# Antibody variants against a Pasteurellaceae toxin

Our target is a toxin from Pasteurellaceae: MYKLSAQALRDQEKLFRYSISQFGVQQTESYFADLKHILNLLADFPTMGTSAEYIRGGLRMHTHQSHTIYYRIKADHIFIVRILHNQMNHKRYI

Our starting antibody Fv, numbered sequentially along each chain, is: VH: QITLKESGPTLVKPTQTLTLTCTFSGFSMSDDAEVVSWIRQPPGKALEWLASIYDDDEKYNNPSLKSRLTVTKDTSKNQVVLTMTNMDPVDTATYYCARVQAGFLSGSWFAVWGQGTLVTVSS VL: DIQMTQSPSSLSTSVGDRVTITCRASQGIISLLAWYQQKPGKAPKLLIYAASTLQSGVASRFSGSGSGTDFTFTISSLQPEDVATYFCQQAVISPYTFGQGTKLEIK

In silico complex, binder last:
């Protein structure tokens, strides 16, 4: 099970706007289905990502295609902190 | 069982500030990814999303009303409070609070609603 | 902002008939669309989310389909208790916006 922070939800909204404008509906649906699958996989295997302690204590990350997912492991879920494009300066936005 | 209930004045005068309280049970704003939203419906018209507040105190207001709306929460009392300034007769509506079903790639839906409270803005 | 347009604005039909209501988004919303039922004087009730997923406790005669910009809500066999206003909502980006509603009546 995974849960999104408020900021991760806004990251998703920004991604949606960008992807629709650049690639259209069909490709956006495919990418979002892919992303949802990866989030479920991270929830099933929370340690498959790598440490992002250099940004903030307890933070983990996993890069999928053009985006990096930042998350924390909780008792009964993972908590998605941000979903950022790989070309952004992630320290600045976390 | 999840329930929400709106309370506050039912009649306000133009220019006054409206304060509405949403009291809920069956969930806590101390839990990850909990969201309570305010939605209004003028008589005979479409619903309008006003604002949302998250468990981590992040807040989002409808841009059309952004400067007029303040939303706050008191997690220990299971309450969310909407404050709306400079009320006008066009703001006459039924005001609802609602629990949002978890807002990840599956969208933001208003899964459980309070009964609503009619607020009339008149002389 | 994403505009949601419903058709028809009102509909009068007979018990047992199939009812179809459409909703069009002003831009693509994937499948992030919900359908609500509202009876007079009552709060809205969520029936369908993610375009086609039935909310728990909702009768199986209700269904939804579509993706992108064009969405359809169907009642397979109209029942007397289905008299209400129905409306769609896009759930993809804030401000979350609602259709103007379709008033359903029985002849």
């Amino acid at each position: 099970m995974y849960k999104l922070s408020a900021q991760a939800l806004r990251d998703q909204e920004k991604l949606f706007r960008y992807s629709i404008s650049q690639f259209g509906v069909q490709q956006t649906e495919s990418y979002f289905a892919d992303l949802k699958h990866i989030l479920n996989l991270l929830a099933d295997f929370p340690t498959m990502g790598t440490s992002a302690e250099y940004i903030r204590g307890g933070l983990r990350m996993h890069t999928h295609q053009s985006h990096t997912i930042y998350y924390r492991i909780k008792a009964d879920h993972i908590f998605i902190v941000r979903i950022l494009h790989n070309q952004m300066n992630h320290k600045r936005y976390i | 069982q999840i329930t929400l209930k709106e309370s506050g004045p039912t009649l306000v005068k133009p220019t006054q500030t409206l304060t509405l309280t949403c009291t809920f049970s069956g969930f806590s704003m101390s839990d990850d990814a909990e969201v309570v939203s305010w939605i209004r419906q003028p008589p005979g018209k479409a619903l309008e999303w006003l604002a949302s507040i998250y468990d981590d105190d992040e807040k989002y207001n409808n841009p059309s009303l952004k400067s007029r709306l303040t939303v706050t929460k008191d997690t220990s009392k299971n309450q969310v409070v909407l404050t709306m300034t400079n009320m006008d007769p066009v703001d006459t509506a039924t005001y609802y609070c609602a629990r949002v079903q978890a807002g990840f790639l599956s969208g933001s839906w208003f899964a459980v609603w309070g009964q609503g409270t009619l607020v009339t803005v008149s002389s | 902002d994403i505009q949601m347009t419903q058709s028809p604005s009102s509909l009068s039909t007979s018990v047992g008939d199939r009812v179809t209501i459409t909703c069009r988004a002003s831009q693509g919303i994937i499948s992030l669309l919900a359908w609500y039922q509202q009876k007079p004087g009552k709060a809205p009730k969520l029936l369908i989310y993610a375009a086609s997923t039935l909310q728990s406790g909702v009768a199986s005669r209700f269904s939804g389909s579509g993706s992108g910009t064009d969405f359809t809500f169907t009642i397979s066999s109209l029942q007397p208790e289905d008299v209400a206003t129905y409306f769609c909502q896009q759930a993809v980006i804030s401000p979350y916006t609602f259709g103007q509603g379709t008033k359903l009546e029985i002849k």

Every structure and binding effect here is predicted by computer, not measured at the bench.

## 1. Heavy-chain Asp56Asn + Tyr60Glu

We begin with heavy-chain Asp56Asn + Tyr60Glu, which scores about level with the start. Position 56 only grazes target Ala6 either way. Glu60 trades packing on target Ala6 and Arg10 for a salt bridge to Arg10, but sits near the like-charged Glu13, so the effects may cancel.

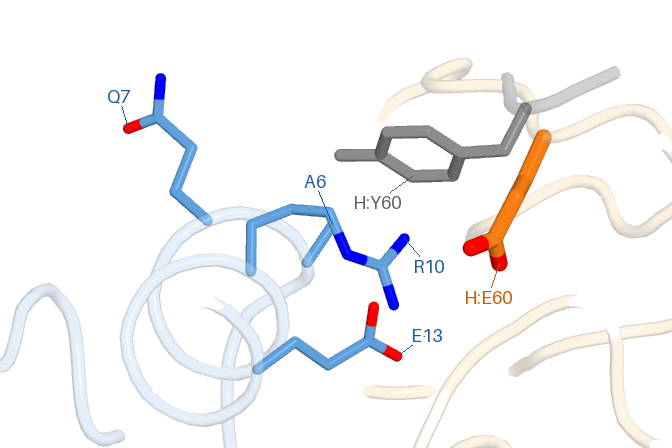
Heavy-chain Tyr60Glu, old side chain gray and new orange, with target Ala6, Arg10 and Glu13 in blue. These views use one predicted model apiece and draw its polar contacts as dashes; the text follows the consensus of the predictions, so the two can differ.

## 2. Light-chain Ile30Leu + Ile93Arg

Light-chain Ile30Leu + Ile93Arg is predicted to bind more weakly than the start. Leu30 loses target Phe32, while Arg93 loses target Phe16 and brings positive charge beside Arg17. Either swap could be responsible.

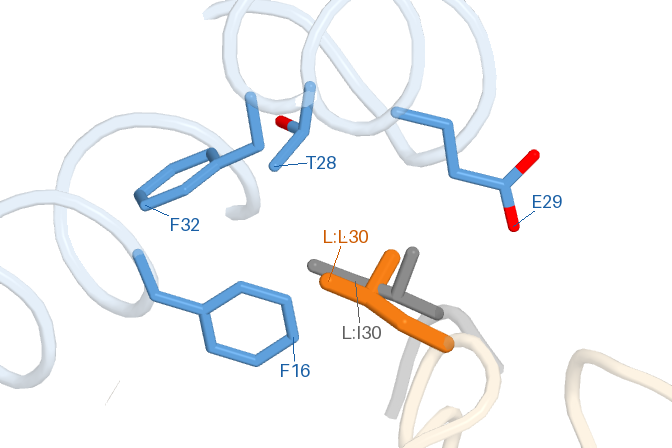
Light-chain Ile30Leu with target Phe16, Glu29 and Phe32.

## 3. Heavy-chain Asp55Asn

Heavy-chain Asp55Asn gives a predicted gain, and we keep it. Asp55, in CDR-H2, has no steady contact, and Asn55 merely brushes target Ala6, so the benefit may be indirect. Heavy-chain Asp32 leaves target Lys74 and His77 to pack against Ser5 and hydrogen-bond to the Ala6 backbone.

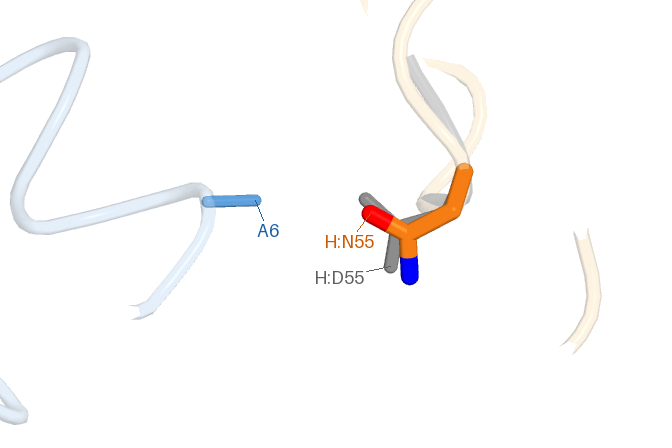
Heavy-chain Asp55Asn near target Ala6, with the old binder overlaid on the new pose.

## 4. Heavy-chain Phe104Tyr

Heavy-chain Phe104Tyr scores far below the best design so far. Phe104, in CDR-H3, sits in a largely hydrophobic target pocket that includes Tyr2, Leu4, Phe32, Leu35, Leu39 and Ile83. Tyrosine only skims Tyr2, and the pose shifts. The pocket probably cannot accommodate the hydroxyl.

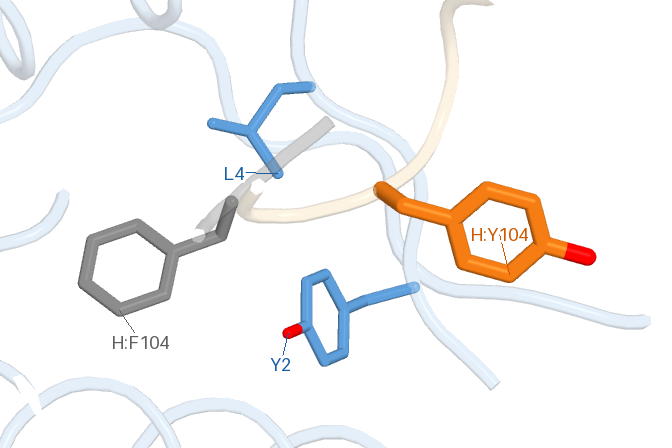
Heavy-chain Phe104Tyr near target Tyr2 and Leu4, with the old binder overlaid on the new pose.

## 5. Heavy-chain Phe104Leu + light-chain Ile30Asn + Ser94Thr

Heavy-chain Phe104Leu + light-chain Ile30Asn + Ser94Thr brings a large predicted loss. On the target, the original residues fill the pocket, cover Phe16 and Glu29, and hydrogen-bond to Glu13 and Arg17, respectively. The mutant cannot be placed reliably, so we cannot say which contacts fail.

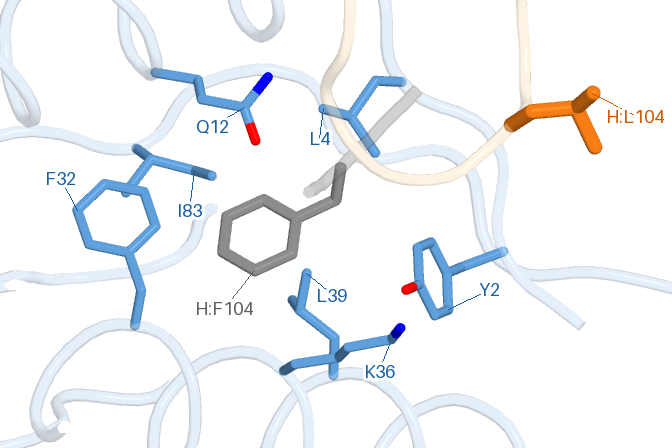
Heavy-chain Phe104Leu, overlaid on the earlier pose, with target Tyr2, Leu4, Phe32 and Leu39.

## 6. Heavy-chain Tyr60Asp + light-chain Val92Ile + Ile93Phe

Heavy-chain Tyr60Asp + light-chain Val92Ile + Ile93Phe is predicted to bind more tightly, and all three swaps carry forward. In CDR-L3, Ile92 stays against target Phe16, and Phe93 joins it. Asp60 gives up target Arg10 and lies near Glu13, which looks unfavorable. This mutant alone cannot tell us which swap helps.

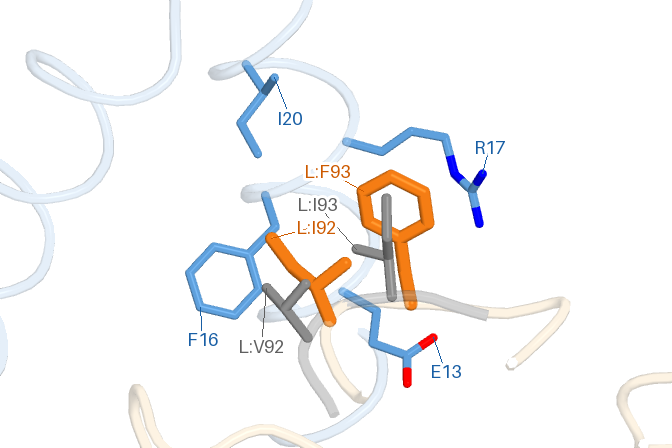
Light-chain Val92Ile + Ile93Phe with target Glu13, Phe16, Arg17 and Ile20.

## 7. Heavy-chain Leu105Gly

With heavy-chain Leu105Gly, predicted binding is essentially unchanged, and leucine stays. Glycine loses the packing on target Phe16, Phe32 and Lys36 but keeps the backbone hydrogen bond to Gln12. Changes elsewhere may compensate, as heavy-chain Asp32 regains target Lys74 and His77.

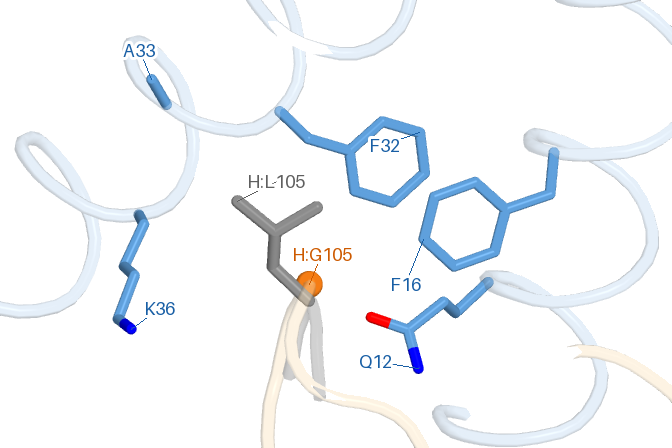
Heavy-chain Leu105Gly with target Gln12, Phe16, Phe32 and Lys36.

## 8. Heavy-chain Asp56Ile + light-chain Gly28Leu + Ile30Thr

Heavy-chain Asp56Ile + light-chain Gly28Leu + Ile30Thr scores far below the best design so far. By now Asp56 forms a salt bridge with target Arg10, which isoleucine exchanges for packing on Ala6 and Gln7. Leu28 settles against target Val25, but Thr30 loses target Phe16. The new contacts apparently fail to repay those lost.

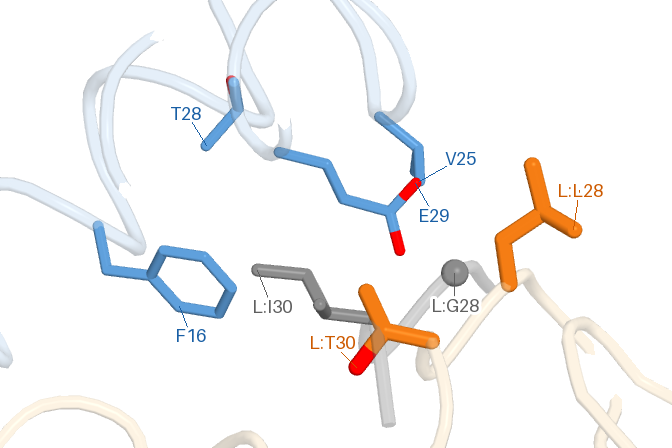
Light-chain Gly28Leu + Ile30Thr with target Phe16, Val25 and Glu29.

## 9. Heavy-chain Asp60Tyr + light-chain Phe93Ile

Heavy-chain Asp60Tyr + light-chain Phe93Ile yields a predicted gain, and we keep both reversions. Tyr60 packs on target Arg10 again and removes a like charge beside Glu13. Ile93 lets go of target Phe16 but retains Glu13 and Arg17. Only light-chain Val92Ile now separates us from mutant 3, so that swap appears useful in itself, perhaps because it reaches target Ile20 as well as Phe16.

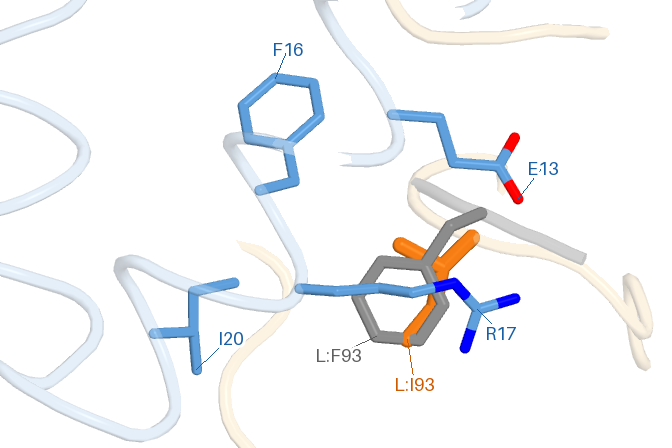
Light-chain Phe93Ile with target Glu13, Phe16 and Arg17.

## 10. Heavy-chain Gly103Tyr + light-chain Ile93Lys

Heavy-chain Gly103Tyr + light-chain Ile93Lys is predicted to bind much more weakly. Tyr103 loses glycine's backbone hydrogen bond to target Gln12. Lys93 puts positive charge beside target Arg17, as arginine does in mutant 2. Both are plausible costs.

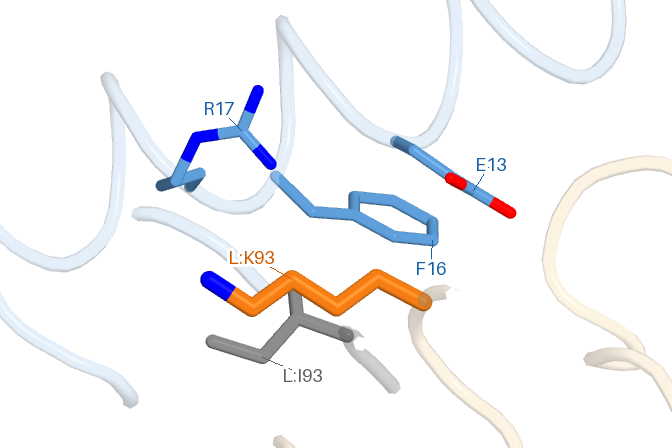
Light-chain Ile93Lys with target Glu13, Phe16 and Arg17.

## 11. Heavy-chain Asp32Glu + Ala33Gly + Leu105Met

For heavy-chain Asp32Glu + Ala33Gly + Leu105Met, we get a large predicted loss. Glu32 preserves aspartate's contacts, but Gly33 no longer rests on target Ser5. Met105 keeps target Gln12 and Phe32 while losing Phe16, Ala33 and Lys36. We cannot divide the blame.

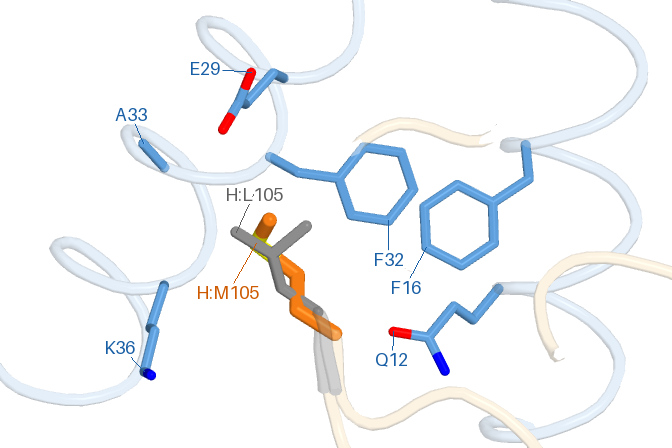
Heavy-chain Leu105Met with target Gln12, Phe16, Phe32 and Lys36.

## 12. Heavy-chain Tyr54Phe + Phe104Tyr

Heavy-chain Tyr54Phe + Phe104Tyr scores far below the best design so far. Phe54 still lies against target Ala6 and Arg10. Tyr104 leaves the pocket for target Met1 as the pose shifts, and mutant 4 makes it the likelier cause.

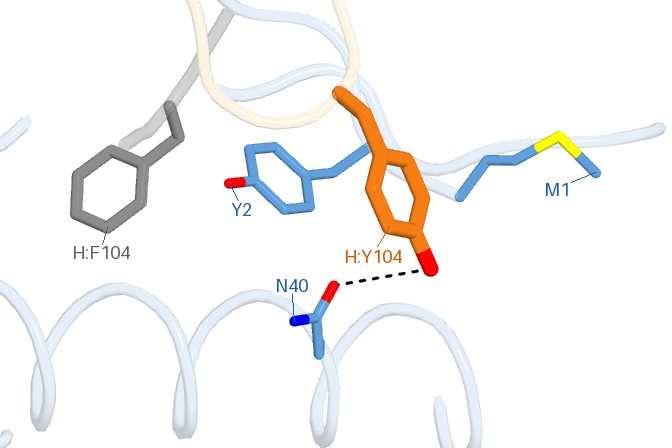
Heavy-chain Phe104Tyr near target Met1 and Tyr2, with the old binder overlaid on the new pose.

## 13. Heavy-chain Asp32Ser + Phe104Val

With heavy-chain Asp32Ser + Phe104Val, predicted binding is far weaker. Ser32 loses the hydrogen bond to target Ala6. Val104 retains only target Tyr2, probably being too small for the pocket, and both neighboring backbone hydrogen bonds to target Gln12 disappear.

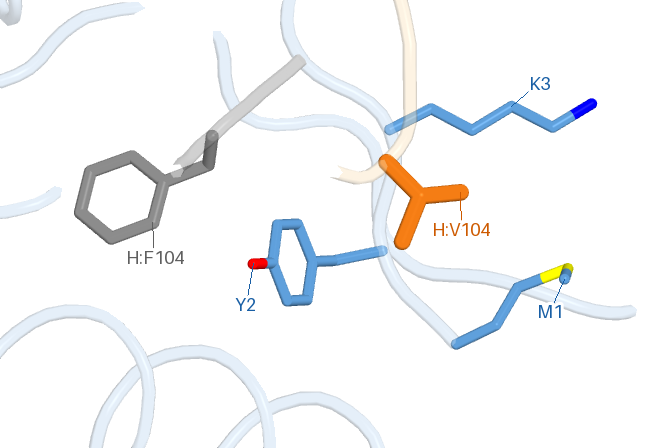
Heavy-chain Phe104Val near target Met1, Tyr2 and Lys3, with the old binder overlaid on the new pose.

## 14. Heavy-chain Asp56Asn

Heavy-chain Asp56Asn alone produces a large predicted loss. The neutral amide gives up the salt bridge to target Arg10, and the pose shifts. Why is the same swap tolerated in mutant 1? Probably because the starting Asp56 has no bridge to lose, and heavy-chain Glu60 supplies one there.

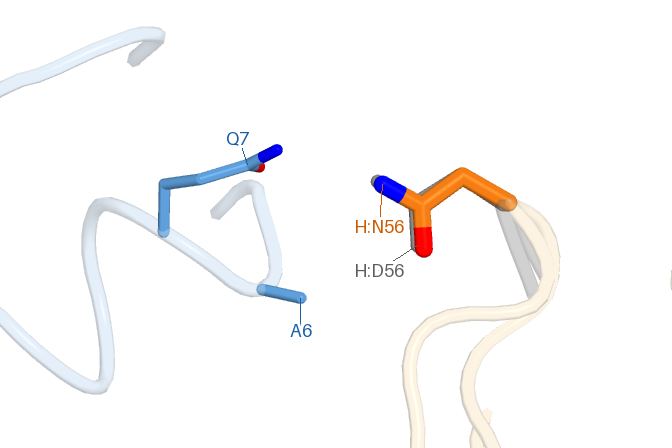
Heavy-chain Asp56Asn near target Ala6 and Gln7, with the old binder overlaid on the new pose.

## 15. Heavy-chain Asp32Tyr + Leu105Gly + light-chain Ile92His

Heavy-chain Asp32Tyr + Leu105Gly + light-chain Ile92His is predicted to bind more weakly. Tyr32 moves to target Lys3 and His77, while Gly105 and His92 each trade packing for a new backbone hydrogen bond. The pose shifts, and heavy-chain Phe104 loses target Tyr2 and Leu4, so the cost may be spread widely.

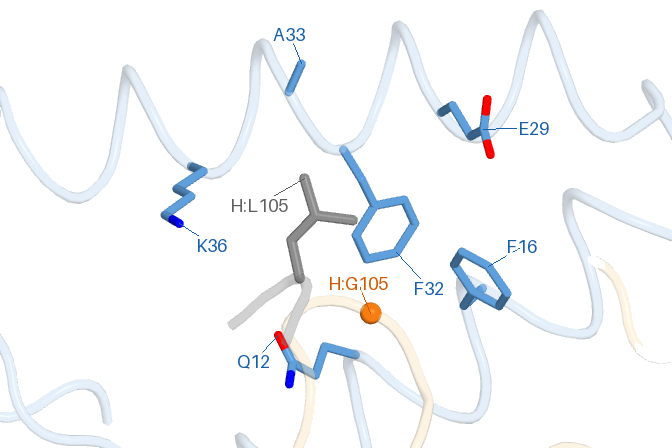
Heavy-chain Leu105Gly with target Gln12, Phe16 and Phe32.

## 16. Light-chain Ile30His

Light-chain Ile30His scores far below the best design so far. Histidine keeps target Phe16 and Glu29 but loses Val25, and heavy-chain hydrogen bonds from Asp32 and Gly103 also vanish. A polar ring here may unsettle the wider interface.

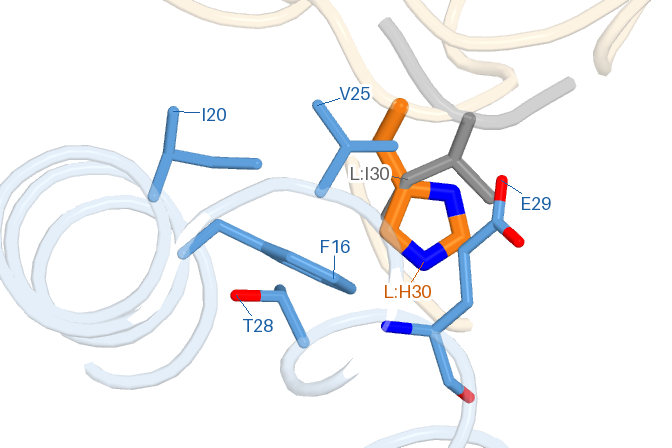
Light-chain Ile30His with target Phe16, Val25 and Glu29.

## 17. Heavy-chain Asp32Glu + Leu105Gly

Heavy-chain Asp32Glu + Leu105Gly gives a large predicted loss. Glu32 stops packing on target Ser5, and Gly105 keeps only its backbone bond to target Gln12. Mutants 7 and 11 cast suspicion on glutamate, but it is never tested alone, and the glycine in mutant 7 sits in a different background.

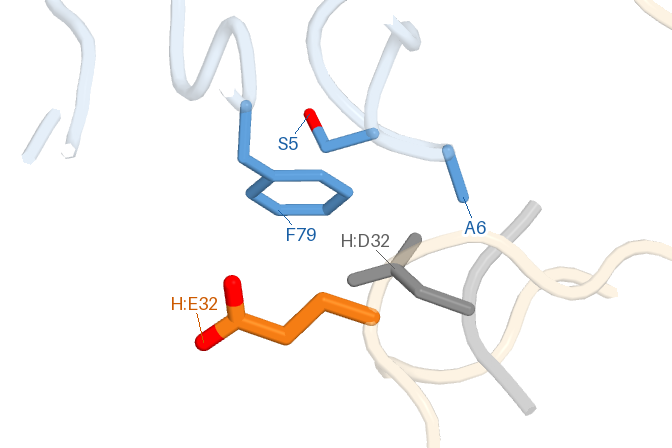
Heavy-chain Asp32Glu with target Ser5, Ala6 and Phe79.

## What this target wants

The best design overall is mutant 9, carrying heavy-chain Asp55Asn + light-chain Val92Ile. It is predicted to bind far more tightly than the start, with a confidently modelled interface.

Its sequence is: VH: QITLKESGPTLVKPTQTLTLTCTFSGFSMSDDAEVVSWIRQPPGKALEWLASIYNDDEKYNNPSLKSRLTVTKDTSKNQVVLTMTNMDPVDTATYYCARVQAGFLSGSWFAVWGQGTLVTVSS VL: DIQMTQSPSSLSTSVGDRVTITCRASQGIISLLAWYQQKPGKAPKLLIYAASTLQSGVASRFSGSGSGTDFTFTISSLQPEDVATYFCQQAIISPYTFGQGTKLEIK

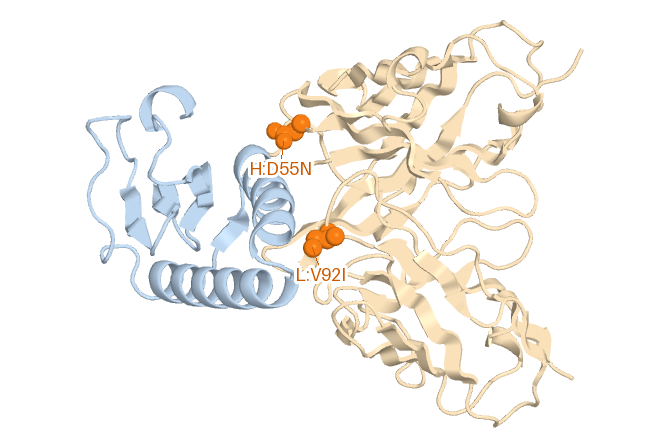
The final complex, target pale blue and binder pale orange, with side chains that differ from the start as orange spheres.

So what do the predictions favor? On the heavy chain, they favor Phe104 in the hydrophobic pocket, flanked by Gly103 and Leu105, whose backbones bond to target Gln12. They favor an acidic Asp56 and aromatic rings at 54 and 60 around target Arg10, a neutral Asn55, and probably the short Asp32 against target Ser5 and Ala6.

On the light chain, they favor isoleucines at 30 and 92 around target Phe16 and an uncharged residue at 93, with Ser94 and Tyr96 hydrogen-bonding to target Glu13.

The predictions argue against a hydroxyl on heavy-chain Phe104, neutralizing heavy-chain Asp56 once its salt bridge forms, and histidine at light-chain 30. More tentatively, since these swaps come only in combinations, they disfavor smaller side chains at heavy-chain 104, bulk at heavy-chain 103, and positive charge beside target Arg17.